Researcher: The target is lactoylglutathione lyase from Bacillota: MNLCWITLNVKNMQESLKFYNELLGIKIFRKFSPRPGVDIAMLGEEGNPKIELICSRNNNSEIQSRGISIGFEVKSLDESMEYMKSKGIVIKRGPISPSPKVKFFFIDDPDGIEIQIVENR

The starting nanobody, numbered sequentially rather than by an antibody scheme, is: QVQLAETGGGLVQPGGARTLSCAASESVSNLYLSGWYRQAPGKPRELVAEIWRSGNIGYGDSLKGRFTISRDNAANTVNLQMNNLAPEDTALYYCNALLLKDEGAERYWGQGTQVTVSS

The two are predicted to dock like this:
Amino acid sequence: MNLCWITLNVKNMQESLKFYNELLGIKIFRKFSPRPGVDIAMLGEEGNPKIELICSRNNNSEIQSRGISIGFEVKSLDESMEYMKSKGIVIKRGPISPSPKVKFFFIDDPDGIEIQIVENR
Amino acid sequence: QVQLAETGGGLVQPGGARTLSCAASESVSNLYLSGWYRQAPGKPRELVAEIWRSGNIGYGDSLKGRFTISRDNAANTVNLQMNNLAPEDTALYYCNALLLKDEGAERYWGQGTQVTVSS
């Protein structure tokens, strides 16, 4: 059994792509519309787990993500924090370092899903 | 290159029930999206029911409760159970599948099976 994707039901595909593709630099692997009113984007490298974004025009519900945090690894946490600040992204929490080998901070995606930016040494 | 074959159509009395089956040449558990559409004479083709690879199910407007979609992995079919059929359900019913390919997706259709509701 292997993790293959995480599905996010998002309110606005353009805003989510600005966040995951443009801001975080995650490659768009696949985009299509299975039917009118539904748009799908899959982000990540071939052979790796994907973030699947689904935007449906009939989706008016609030995103429920309590207890979920999606982690992305970076080479330099300090550079990433400066980058987020330069782009007007609010640092929700952190930096936090529970050990000398790990530090991270948190931001929110456009739908309020918690994102953890992690440096592993 | 997914081939889809519908069975189960025919003449049905009002209030009756019928199960349509769609046999696929690809494992039904590997289809990104599969389901049933229908087209009545003079009307556009409309979604009846769909099942996503995740197992999530969607129904066309006003069809939930009367129609039920399921996958049968042992038979390798996508099935549509239709209950309490009425003349407005008379249509050509199409099996449909979406398979992920390269950087996109390809949609496949069956030939269709006729369901006619008459007294």
């Amino acid at each position: 059994m292997n993790l293959c994707w995480i599905t996010l039901n998002v309110k606005n595909m353009q805003e989510s792509l600005k966040f995951y593709n443009e801001l975080l630099g995650i490659k768009i692997f696949r985009k299509f519309s299975p039917r009118p009113g539904v748009d799908i984007a899959m982000l990540g490298e071939e052979g790796n787990p994907k973030i699947e974004l689904i935007c449906s025009r009939n989706n008016n519900s609030e995103i429920q993500s309590r207890g979920i945090s999606i982690g992305f690894e970076v080479k330099s946490l300090d550079e990433s924090m400066e980058y987020m600040k330069s782009k007007g992204i609010v640092i929700k929490r952190g930096p936090i370092s529970p050990s000398p080998k790990v530090k991270f901070f948190f931001i929110d995606d456009p739908d309020g899903i918690e994102i953890q930016i992690v440096e592993n040494r | 290159q997914v081939q889809l074959a519908e069975t189960g159509g025919g003449l049905v009395q009002p209030g009756g029930a019928r199960t349509l089956s769609c046999a696929a040449s690809e494992s039904v558990s590997n289809l990104y999206l599969s389901g049933w559409y229908r087209q009545a004479p003079g009307k556009p083709r409309e979604l009846v029911a769909e099942i996503w690879r995740s197992g999530n199910i969607g129904y066309g407007d006003s069809l939930k409760g009367r129609f039920t979609i399921s996958r049968d992995n042992a038979a390798n079919t996508v099935n549509l159970q239709m209950n309490n059929l009425a003349p407005e359900d008379t249509a050509l019913y199409y099996c449909n599948a979406l398979l992920l390919k390269d950087e996109g997706a390809e949609r496949y259709w069956g030939q269709g099976t006729q369901v006619t509701v008459s007294s």

Modeller: All structures and binding outcomes here are computed predictions, not measurements.

Researcher: What does D102→G in the binder's CDR3 do?

Modeller: The modelled interaction gets stronger, and this design becomes the parent sequence. Position 102 makes a backbone hydrogen bond to target R30 both before and after, so that bond does not need the acidic side chain. Glycine may let the loop adopt its bound shape more easily. The gain comes even though binder Y32 stops resting against target E52.

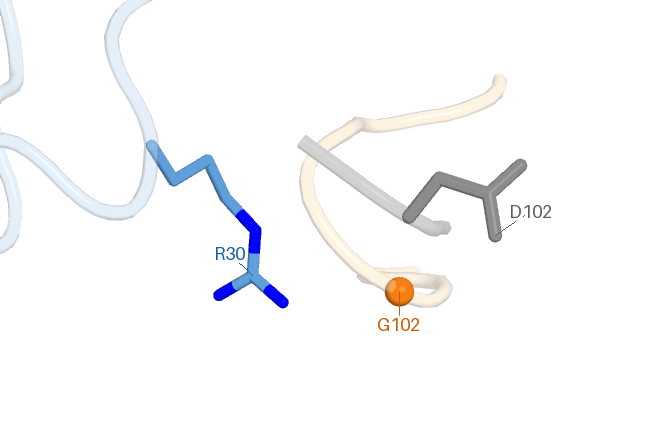
D102→G beside target R30, with the old side chain in gray, the new residue in orange and the target in blue. These views use one predicted model apiece and draw its polar contacts as dashes; the discussion ignores those that don't recur across predictions.

Researcher: And R107→F, further along CDR3?

Modeller: Predicted binding is about the same, so the parent sequence keeps arginine. R107 hydrogen-bonds to the backbone of target P34, whereas phenylalanine lies against that proline, and binder Y32 regains its packing with target E52. The nonpolar contact may roughly repay the lost polar one.

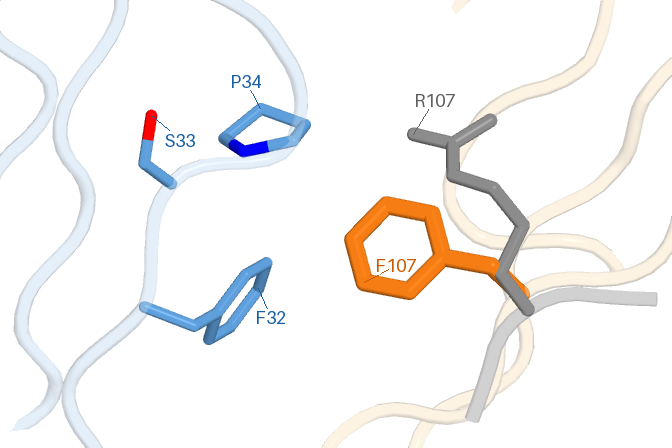
R107→F with target F32, S33 and P34.

Researcher: How does R53→H in CDR2 fare?

Modeller: It scores far below the parent sequence and is dropped. The arginine lies against target W5, and with histidine the binder has no reliable placement on the target. A long, positively charged side chain suits a tryptophan ring, so the shorter, mostly neutral histidine may lack the reach or the charge.

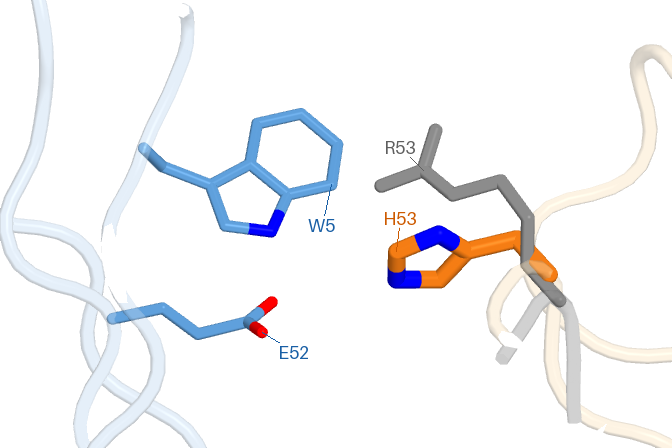
R53→H near target W5 and E52.

Researcher: Back in CDR3, what about G102→M?

Modeller: The calculation strongly disfavors it, and glycine stays. G102 makes a backbone hydrogen bond to target R30, but the methionine design gives no dependable complex to compare. Methionine has the same backbone groups, so the likelier problem is its bulk or its narrower range of backbone angles.

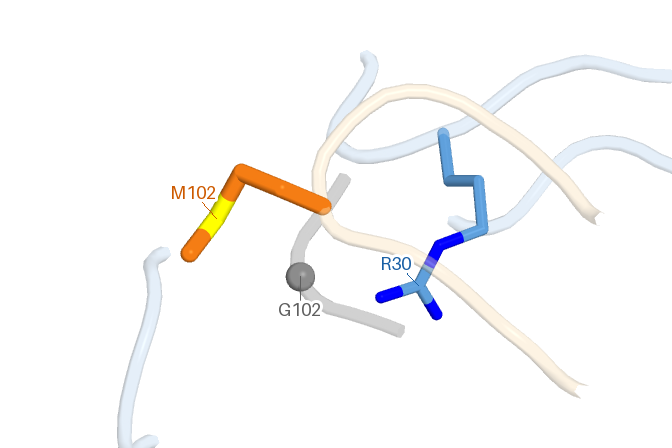
G102→M next to target R30.

Researcher: What happens with L33→Y in CDR1?

Modeller: The modelled interaction gets weaker, so leucine is retained. L33 only grazes target P34, while tyrosine leans on target R35. Elsewhere, binder W52 meets target P34, binder E103 forms a salt bridge with target K27, and binder R107 hydrogen-bonds to the backbone of target S33. However, binder L100 loses target M42. The larger ring may shift the binder, giving up hydrophobic packing that the new contacts cannot replace.

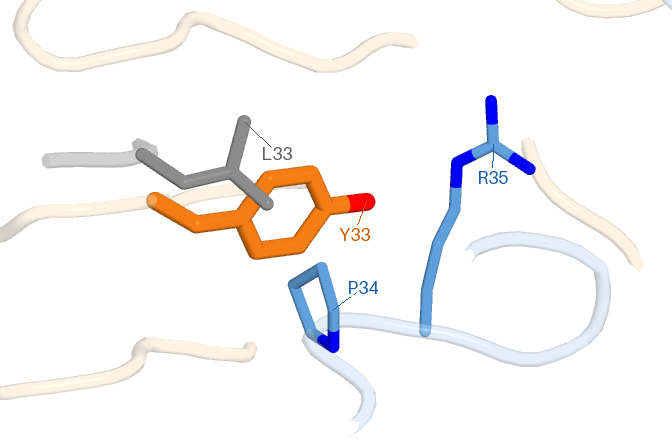
L33→Y alongside target P34 and R35.

Researcher: What comes of L100→H in CDR3?

Modeller: It is predicted to impair binding severely and is not kept. Leucine nestles among target R30, F32 and M42, and the histidine design cannot be placed with confidence. An aromatic ring, a methionine and the carbon stem of an arginine offer a largely nonpolar surface, which probably suits leucine better than a polar ring.

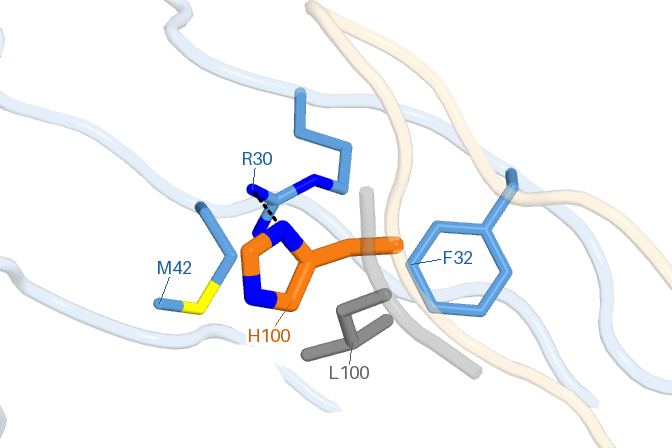
L100→H among target R30, F32 and M42.

Researcher: And the swap G102→L in the same loop?

Modeller: This design scores far below the parent sequence, which keeps G102. No trustworthy binding arrangement emerges, so the fate of the backbone bond to target R30 is unknown. With aspartate workable, glycine better, and both methionine and leucine much worse, this position seems to resist bulky hydrophobic side chains.

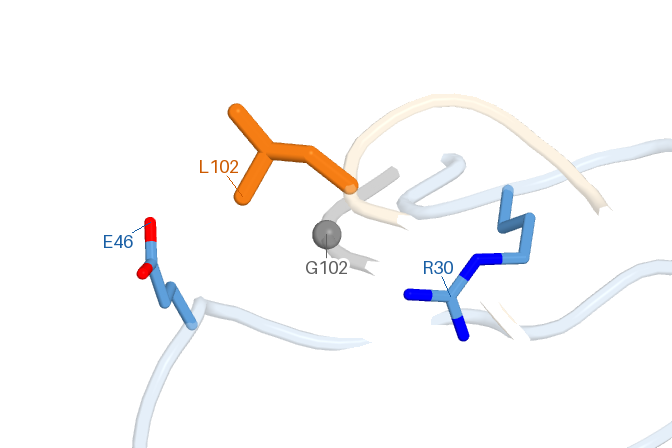
G102→L with target R30 and E46.

Researcher: Two residues along, what does G104→Y do?

Modeller: The calculation disfavors it, so this glycine stays too. G104 makes a backbone hydrogen bond to target R30, whereas tyrosine hardly reaches that residue. Binder Y32 and L100 also lose their packing against target M42. Making room for the ring plausibly displaces the loop and loosens the neighboring interface.

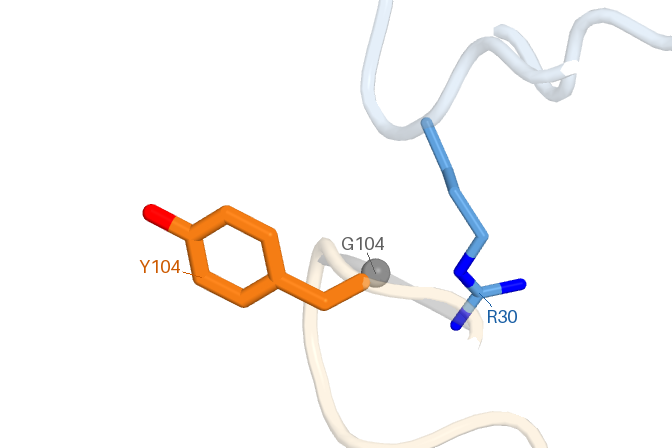
G104→Y beside target R30.

Researcher: How about Y32→R in the binder's CDR1?

Modeller: The modelled interaction gets much weaker, and the swap is discarded. Tyrosine sits against target F32, I40 and M42 while hydrogen-bonding to target E52. Arginine could in principle pair with that glutamate, yet it yields no credible complex. The site appears to need a ring for its hydrophobic residues as well as a polar tip.

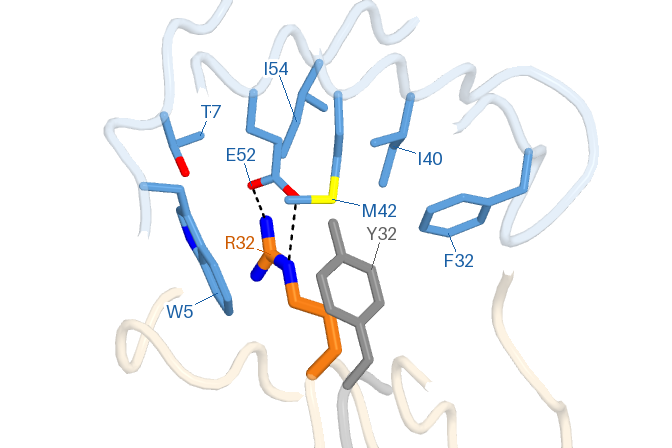
Y32→R amid target residues including F32, I40, M42 and E52.

Researcher: What about reversing a charge in CDR3 with E103→R?

Modeller: That is predicted to improve binding, and R103 joins G102 in the parent sequence. Both glutamate and arginine rest against target F29, so the contacts alone do not explain the gain. A positive side chain may be a better neighbor for the aromatic ring, but that is an inference.

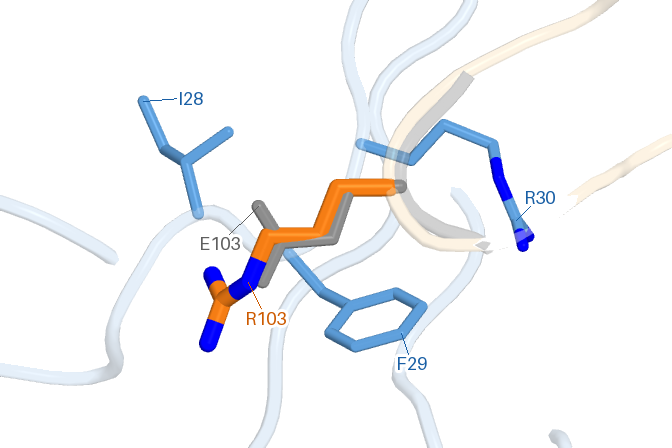
E103→R by target I28, F29 and R30.

Researcher: What is the result of G58→F in CDR2?

Modeller: It scores about level with the parent sequence and is not carried forward. Glycine has no consistent contact with the target, and phenylalanine only brushes target R35. This position seems to lie at the rim, where a ring fits but finds little to hold.

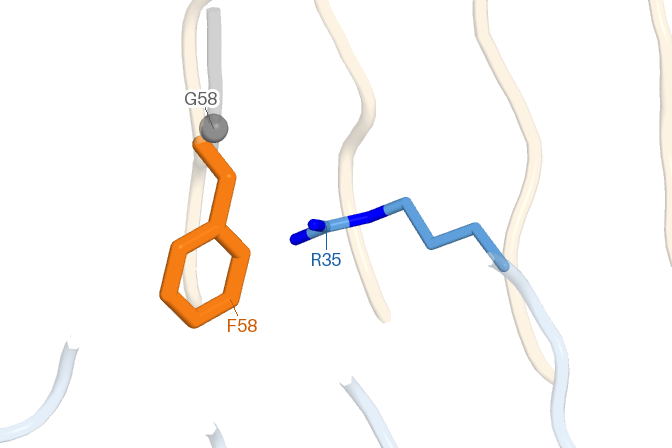
G58→F near target R35.

Researcher: And L98→I in CDR3?

Modeller: The calculation favors it, so the parent sequence now carries I98, G102 and R103. Isoleucine lies against target F32 and P34 just as leucine does, while binder E50 loses its packing against target R35 but keeps their salt bridge. No new contact accounts for the gain. Branching closer to the backbone may fit this nonpolar patch better or steady the base of the loop.

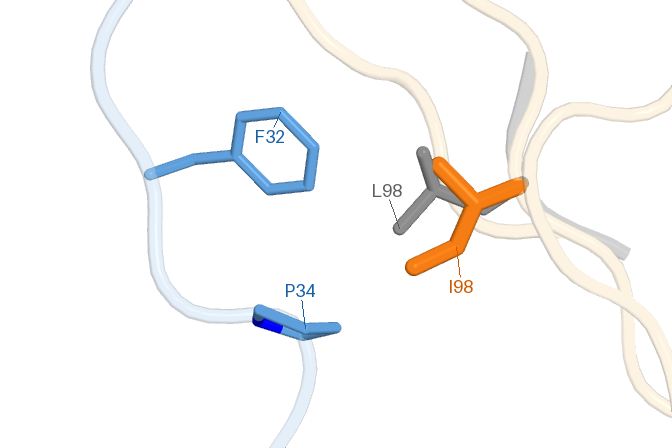
L98→I with target F32 and P34.

Researcher: At that same position, what does I98→R give?

Modeller: Predicted binding is greatly impaired, and isoleucine stays. I98 covers target F32 and P34, whereas the arginine design has no convincing bound position. Since leucine and isoleucine both fit here, a long, charged side chain is probably too costly to bury against those rings.

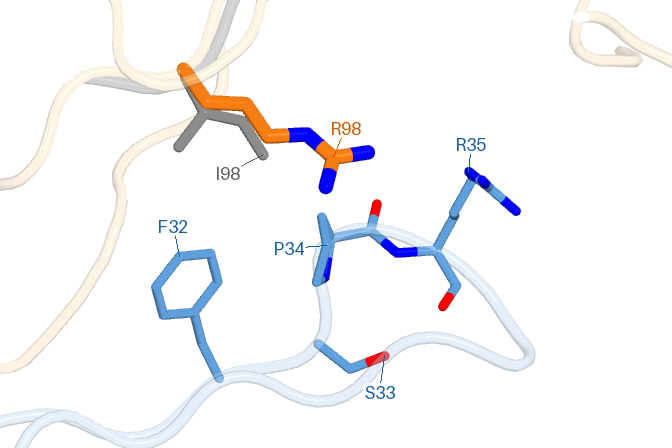
I98→R laid onto the parent sequence's pose, with target F32, S33, P34 and R35.

Researcher: How does A105→T in CDR3 compare?

Modeller: The modelled interaction is essentially unchanged, so alanine remains. A105 touches target F32, and threonine keeps that contact while also reaching target R30. There seems to be room for a slightly larger residue, though the added contact brings no clear benefit.

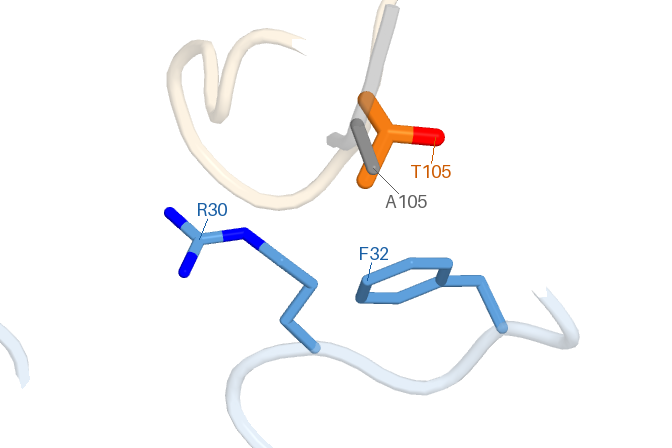
A105→T next to target R30 and F32.

Researcher: What does Y32→R in CDR1 do now that the binder has I98 and R103?

Modeller: Again it scores far below the parent sequence and is rejected. Here the tyrosine presses against target F32, M42 and E52, still hydrogen-bonding to that glutamate, and arginine once more leaves the binder's placement uncertain. The preference for tyrosine over arginine holds in both backgrounds, which suggests that a complementary charge cannot replace the ring's fit.

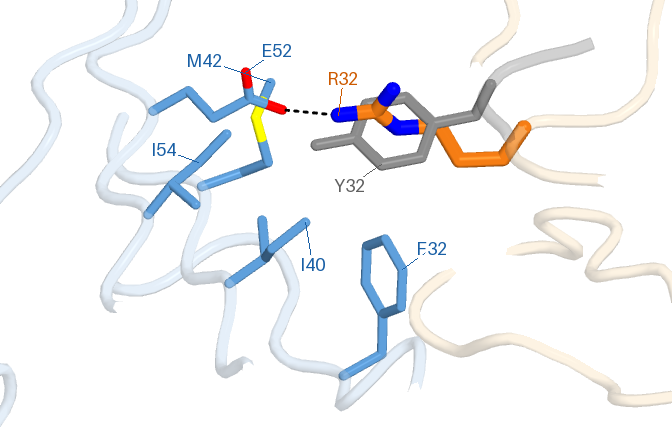
Y32→R with target F32, I40, M42, E52 and I54.

Researcher: And W52→F in CDR2?

Modeller: The modelled interaction gets weaker, so tryptophan is kept. W52 lies across target V38 and I40, while phenylalanine makes no lasting contact with the target. Binder E50 regains its packing against target R35, without making up the difference. The smaller ring probably falls short of these hydrophobic strand residues.

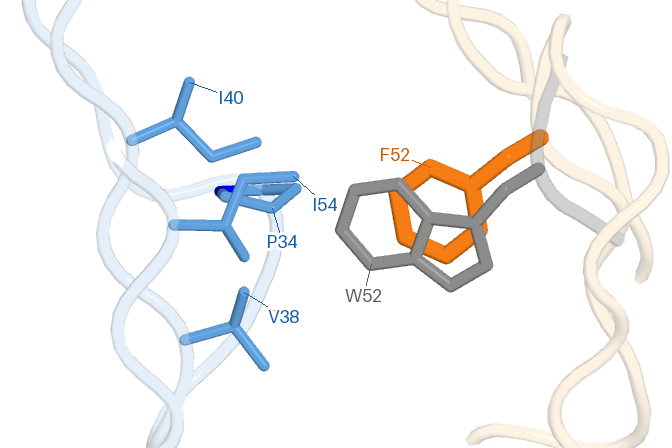
W52→F near target P34, V38, I40 and I54.

Researcher: Which design comes out best overall?

Modeller: The one combining D102→G, E103→R and L98→I. It scores far above the starting nanobody, although its predicted interface is only moderately confident. Its sequence is: QVQLAETGGGLVQPGGARTLSCAASESVSNLYLSGWYRQAPGKPRELVAEIWRSGNIGYGDSLKGRFTISRDNAANTVNLQMNNLAPEDTALYYCNAILLKGRGAERYWGQGTQVTVSS

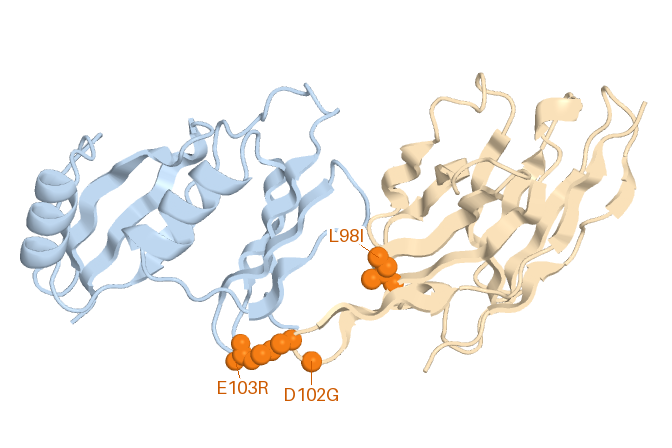
The whole final complex, with the target in pale blue, the binder in pale orange and the side chains that differ from the start as orange spheres.

Researcher: So what does this target want from a binder?

Modeller: The predictions favor hydrophobic cover around target F32. On the binder, that means isoleucine at 98, which also meets target P34, leucine at 100, which reaches target R30 and M42, and tyrosine at 32, which adds a hydrogen bond to target E52. In CDR2, they favor the large ring of W52 over target V38 and I40, and the long R53 against target W5. Binder E50 forms a salt bridge with target R35, though no swap tests its value.

Along CDR3, they favor glycines at 102 and 104, with backbone hydrogen bonds to target R30, and an arginine between them against target F29. Binder positions 58, 105 and 107 appear more forgiving, each accepting its swap with little change.

The calculation argues against arginine at binder positions 32 and 98, histidine at 53 and 100, bulky replacements for those CDR3 glycines, tyrosine at 33 and a smaller ring at 52. Added contacts at the rim bring no predicted gain here, so the hydrophobic center and the fit of CDR3 appear to matter most.